Scientist: The target is a bacterial 4-hydroxyphenylpyruvate dioxygenase, possibly just one domain: MTFPQLPNLHHVGIVQPDIKAAEQFMSLFEYEEDYRGYVEPFECWCIFLKAAQNSPPLELVVPTGGSLARFNKGAGGIHHYALITEDIVKLQQEFSERGISMTHPEPVQGAGNFLCNFVSPIATRGIMVEYVQLLA

The starting design is a 94-residue minibinder: SKLTKKQLKVADEIIKALEEVRKEDPDFDEEYDEEKAGENIYAYFFDAVIDTVLKNPDEKSVKHLLKLIQEYKEAGKFSTLNVALKKLKEIKSQ

A model of the two together, with the target as the first chain:
Amino acid sequence: MTFPQLPNLHHVGIVQPDIKAAEQFMSLFEYEEDYRGYVEPFECWCIFLKAAQNSPPLELVVPTGGSLARFNKGAGGIHHYALITEDIVKLQQEFSERGISMTHPEPVQGAGNFLCNFVSPIATRGIMVEYVQLLA
Amino acid sequence: SKLTKKQLKVADEIIKALEEVRKEDPDFDEEYDEEKAGENIYAYFFDAVIDTVLKNPDEKSVKHLLKLIQEYKEAGKFSTLNVALKKLKEIKSQ
């Protein structure tokens, strides 16, 4: 018996209430920032952390406004996880054929060199699942 | 209102769609638990989509949101849609 090919985990997204909280989180666990980017459609800084032993790949999301700032009544927390896809447009089409919508009509530019979109939480019973297509 | 003219037009279009869905709610009750419904995870994520569309209200994004409204209706998420309707009316009135 062989296991099916599973998509690779790209990151787990954790909302922080502000930059100070993100810095304290990194300091507490000795995480180091790899890079950050601002994602204007979501009004947030996405801070990707360097790989750490026994830790999933982490993204700290620091909102500057909008709905992310209101997540969990402003306290933040684990928000989503992201899976790698080689073709996000094809994947969106496959979901659409099953009657499953994405939250955005088109892929969005992420904080790094990748496109992303989220599966509508209706399909996942309230879990935010992101797909990421890495760009060459 | 602090919304631009285009944002107000889009907000009105979305409100109209939500009001039509509200008429189809078989268990409509004006005294529903708004606070509990607003803390629903579906309401949070739907709120996030609305904020995104209002920030950049292009035709494609508005059409997609209208499609999501129908999908939420078909999934029976009327409390989520009612929270969204109330929020948009409040945003429009500010």

Where do they meet?

Colleague: Mainly along the binder's third and fourth helices. They cover the target's Ser101 to Glu106 loop and a largely nonpolar patch around Pro121, Ile122 and Met128, with charged Glu40, Glu43 and Arg70 also in reach. All structures and binding effects here are computed, not measured.

Scientist: Suppose we introduce H64Y. What happens to binding?

Colleague: Predicted binding decreases. In the binder's fourth helix, His64 hydrogen-bonds to the backbone of target Met102 and rests against His104 and Pro105. With tyrosine, no reliable pose emerges. The longer side chain may not fit this loop.

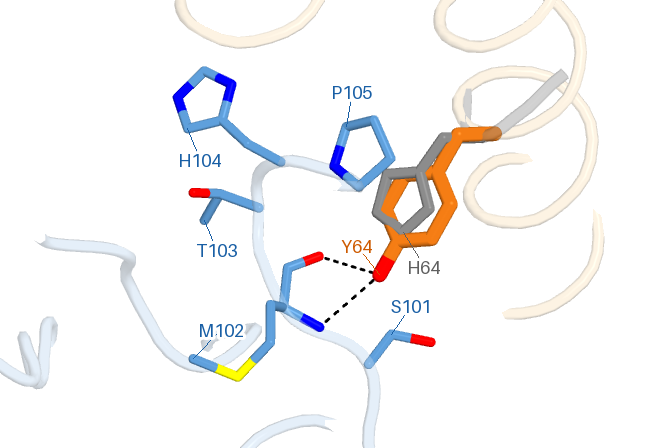
H64Y near target Ser101 to Pro105, with the old side chain gray, the new one orange and target residues blue. Here and below, any dashes link polar atoms that lie close in one sampled model; some don't hold up in repeat predictions, and the text doesn't count them.

Scientist: How would S61H change the interaction?

Colleague: It is predicted to strengthen it greatly, making this variant the current lead. Binder Ser61 only grazes target Pro105, whereas histidine packs against it, plausibly filling a gap. Binder His64 and Glu71 also gain hydrogen bonds to the backbone of target Thr103 and Ser101, respectively, and binder Ile41 reaches target Pro121.

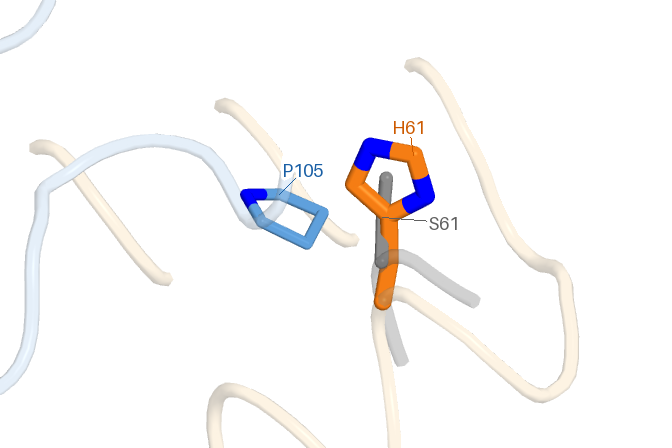
S61H beside target Pro105.

Scientist: Does Y42W tend to improve or spoil binding?

Colleague: It spoils predicted binding badly. In the binder's third helix, either ring touches target Pro121, Ile122, Arg125 and Gly126. But those three extra contacts that came with His61 disappear, so tryptophan's bulk may disturb how the binder sits.

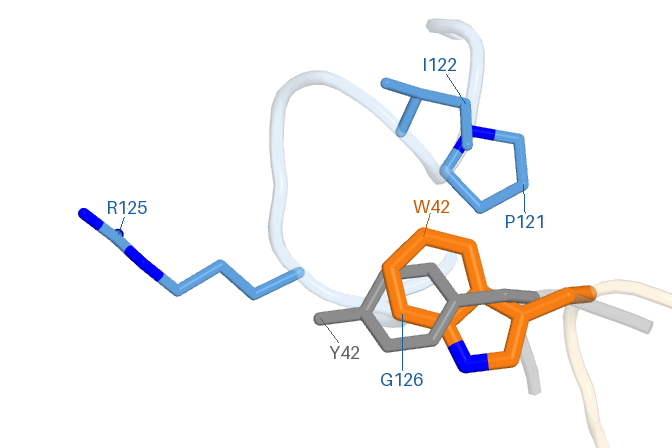
Y42W among target Pro121, Ile122, Arg125 and Gly126.

Scientist: What happens with D47L and K55V together?

Colleague: Predicted binding drops sharply. In the current lead, binder Asp47 forms a salt bridge with target Arg70, while binder Lys55 forms one with target Glu43 and bonds to the Glu40 backbone. Nonpolar side chains can do neither, and the variant has no trustworthy pose. The two mutations' effects can't be separated.

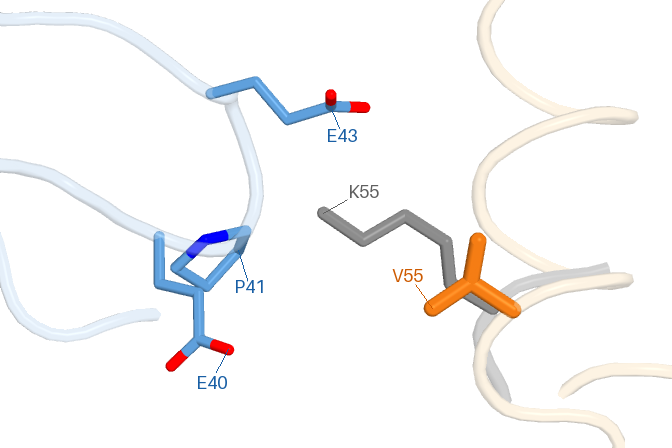
K55V near target Glu40, Pro41 and Glu43, with the variant laid onto the earlier pose.

Scientist: How would E71Y affect the interaction?

Colleague: The prediction is a much weaker one. Binder Glu71, in the fourth helix, hydrogen-bonds to target Ser101 and Ser120 and leans on Ile122. Tyrosine leaves the pose uncertain, perhaps because one hydroxyl on a large ring cannot replace a carboxylate accepting several bonds.

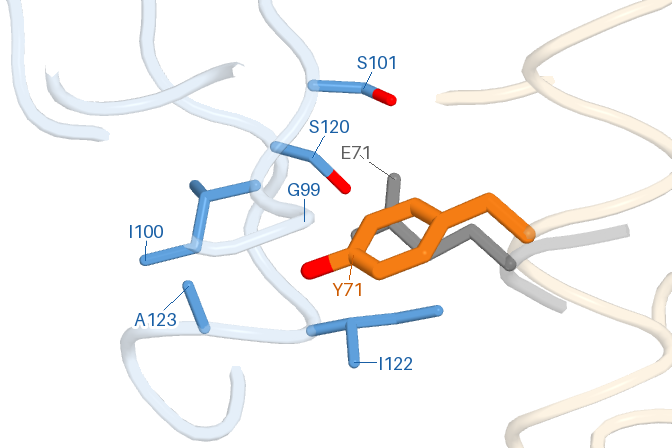
E71Y near target Ser101, Ser120 and Ile122.

Scientist: Does F45M help or hurt?

Colleague: It hurts considerably in the model. Binder Phe45 nestles among target Met102, Thr103, Phe118 through Pro121, and Met128. Methionine keeps only Thr103, Phe118 and Met128. This pocket seems to need a broad, rigid ring more than hydrophobicity alone.

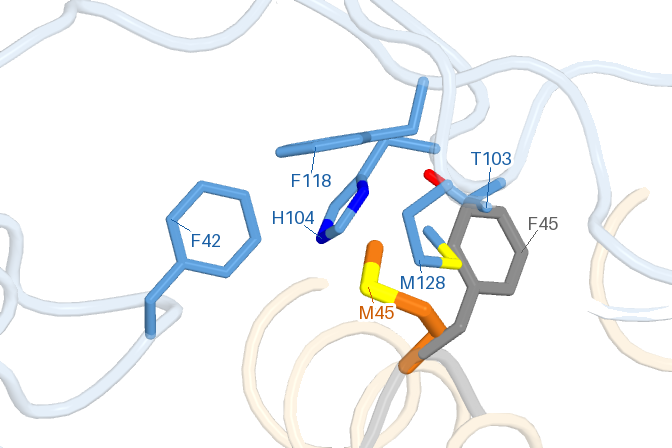
F45M near target Thr103, Phe118 and Met128, with the old binder laid onto the new pose.

Scientist: And if we introduce D47S?

Colleague: Predicted binding falls steeply. Short, neutral serine gives up the salt bridge to target Arg70 and merely brushes Ser67. Binder Tyr44 also trades its contacts with target His79 for backbone bonds to Arg70 and Phe71. The acid probably helps anchor this edge.

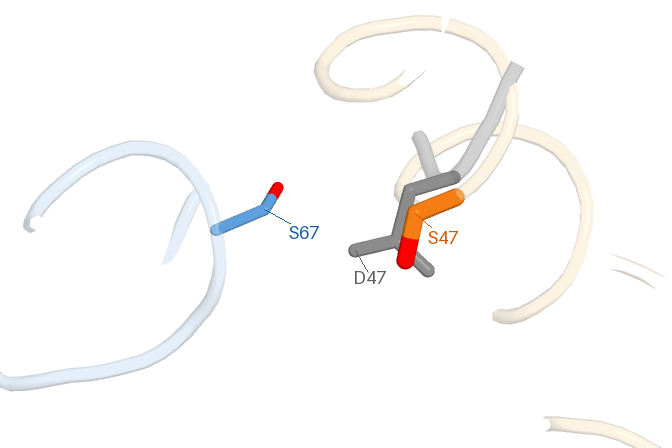
D47S beside target Ser67, with the old binder laid onto the new pose.

Scientist: How would L68V change things?

Colleague: It should strengthen binding, by the prediction, and this becomes the current lead. In the binder's fourth helix, Leu68 hardly meets target Ser101 and Ser120, while valine settles against Ser101. The compact side chain may fit the loop more neatly. An unfavorable approach between binder Lys87 and target Arg70 also disappears.

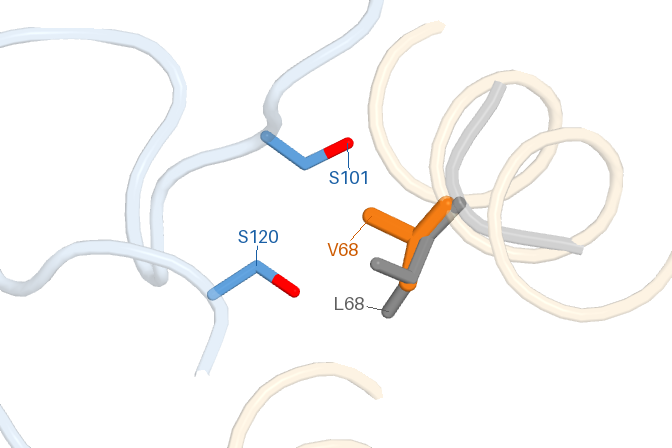
L68V near target Ser101 and Ser120.

Scientist: Does A48V improve binding or spoil it?

Colleague: It seems to do neither in the model. Binder Ala48 skims target Ser67 and Thr103; valine packs against Thr103 and bonds to Ser67 through its backbone. However, binder Lys55 loses a salt bridge to target Glu40, and binder His64 its bond to target Thr103. Gains and losses may cancel, and alanine stays.

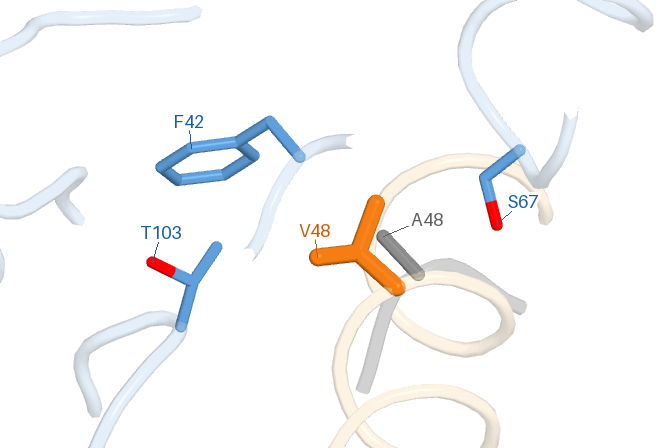
A48V near target Phe42, Ser67 and Thr103.

Scientist: What happens with E30K plus K77D?

Colleague: Predicted binding increases, and both mutations enter the current lead. Both lie in binder loops. Position 30 has no lasting target contact either way, and position 77 loses a faint touch on target Ile122. The contacts don't explain the gain, and neither mutation can be credited alone.

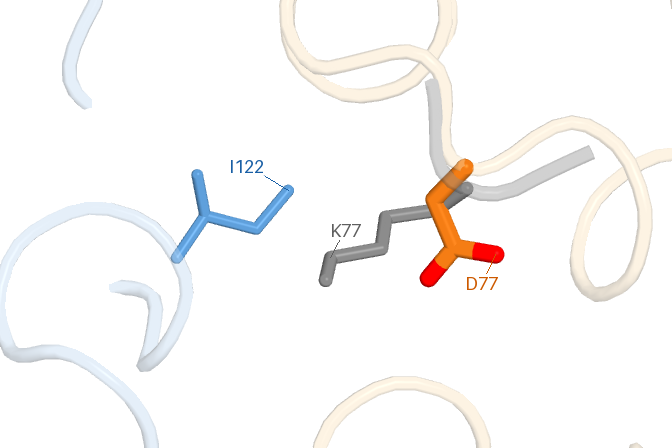
K77D near target Ile122.

Scientist: How would D51P alter the interaction?

Colleague: It is expected to weaken it severely. Binder Asp51 pairs with target Arg70 and hydrogen-bonds to the Ser67 backbone. Proline does neither and may distort the third helix. The pose shifts, and binder Tyr42 comes away from target Pro121 and Ile122.

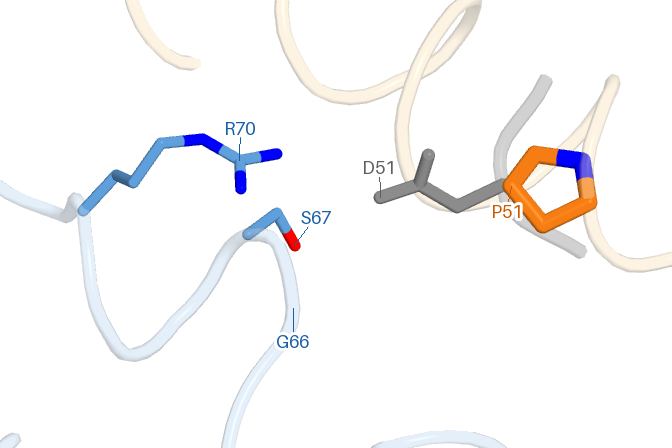
D51P near target Gly66, Ser67 and Arg70.

Scientist: Is K55R a help or a hindrance?

Colleague: Neither, as predicted, so lysine stays. Binder Lys55 pairs with target Glu40 and lies against Glu43. Arginine forms salt bridges with both and adds a bond to the Glu40 backbone. Either positive charge apparently serves this acidic patch.

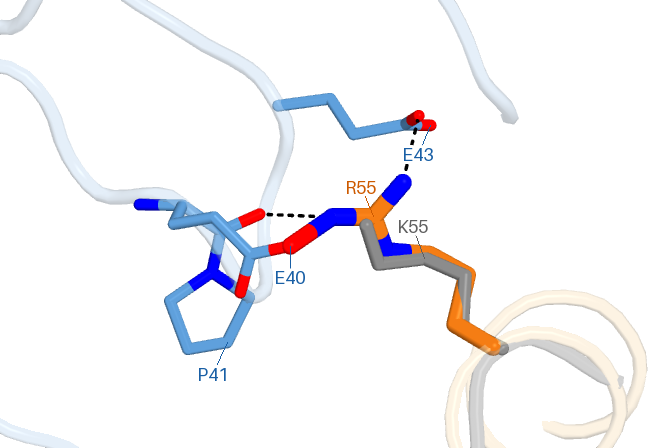
K55R near target Glu40, Pro41 and Glu43.

Scientist: Suppose we combine K87R and I91L?

Colleague: Predicted binding stays put, and neither is kept. Both original residues, in the binder's fifth helix, lack stable target contacts. Leu91 is no different, while Arg87 brings its positive charge near target Arg70 without evident cost.

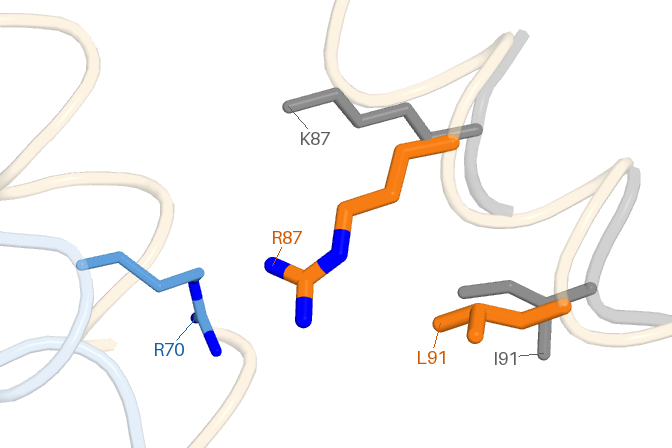
K87R and I91L, with target Arg70.

Scientist: How would D51N with V68L change the interaction?

Colleague: The model has it weakening greatly. Binder Asn51 loses aspartate's links to target Arg70 and Ser67, only brushing Pro41 and Glu43. Binder Leu68 meets target Thr103 instead of Ser101, and the pose moves. The missing charge plausibly matters, but this variant also undoes the favorable L68V, so the cause isn't isolated.

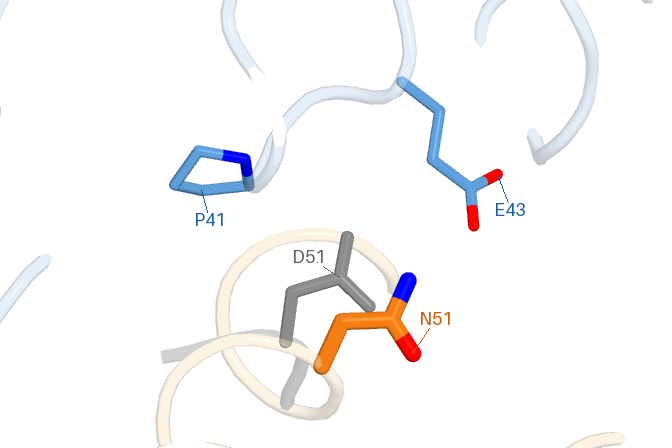
D51N near target Pro41 and Glu43, with the old binder laid onto the new pose.

Scientist: Does K87R alone improve or spoil binding?

Colleague: It is predicted to do neither, and lysine remains. Neither side chain holds a target contact here, suggesting that binder position 87 contributes little directly.

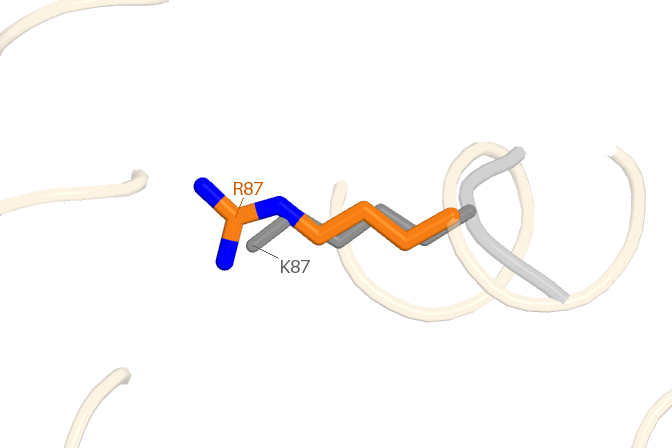
K87R, with no target residue close enough to be drawn.

Scientist: What happens if we introduce Y72W?

Colleague: Predicted binding decreases. Either ring, in the binder's fourth helix, rests on target Ile122. With tryptophan, though, binder Tyr42 loses a backbone bond to target Gly126, and binder Phe45 loses target Val119 and Met128. The larger ring may nudge the third helix out of place.

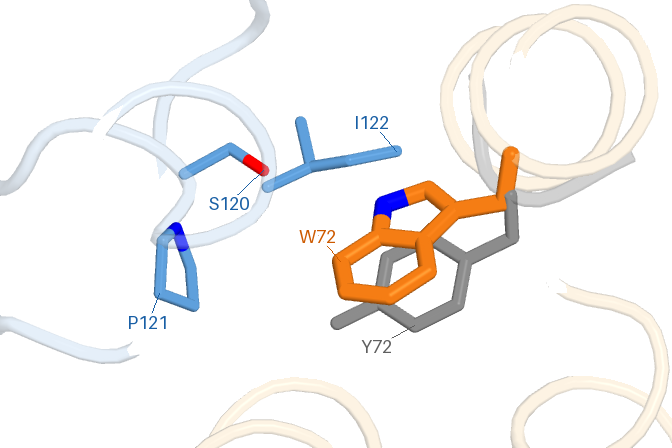
Y72W near target Ser120, Pro121 and Ile122.

Scientist: Which design comes out best overall?

Colleague: The one carrying E30K, S61H, L68V and K77D, predicted to bind far better than the start, with a confidently modelled interface: SKLTKKQLKVADEIIKALEEVRKEDPDFDKEYDEEKAGENIYAYFFDAVIDTVLKNPDEKHVKHLLKVIQEYKEAGDFSTLNVALKKLKEIKSQ

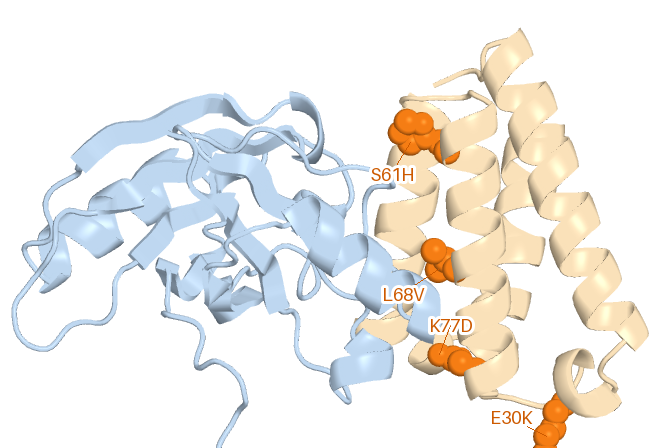
The final complex, with the target pale blue, the binder pale orange and side chains that differ from the start as orange spheres.

Scientist: So what does this target want from a binder?

Colleague: The predictions favor an aromatic center, with binder Phe45 in the pocket by target Met102 and Met128, and binder Tyr42 and Tyr72 against target Ile122. Along the target's Ser101 to Pro105 loop, they favor histidines at binder positions 61 and 64, a compact valine at 68 and a hydrogen-bonding glutamate at 71. At the edge, they favor aspartates at binder positions 47 and 51 facing target Arg70, and lysine or arginine at 55 facing target Glu40 and Glu43.

They disfavor bulkier rings at binder positions 42, 64 and 72, tyrosine at 71, methionine at 45, proline at 51 and removing the acids facing target Arg70. Extra contacts alone, as at binder positions 48 and 55, need not improve predicted binding.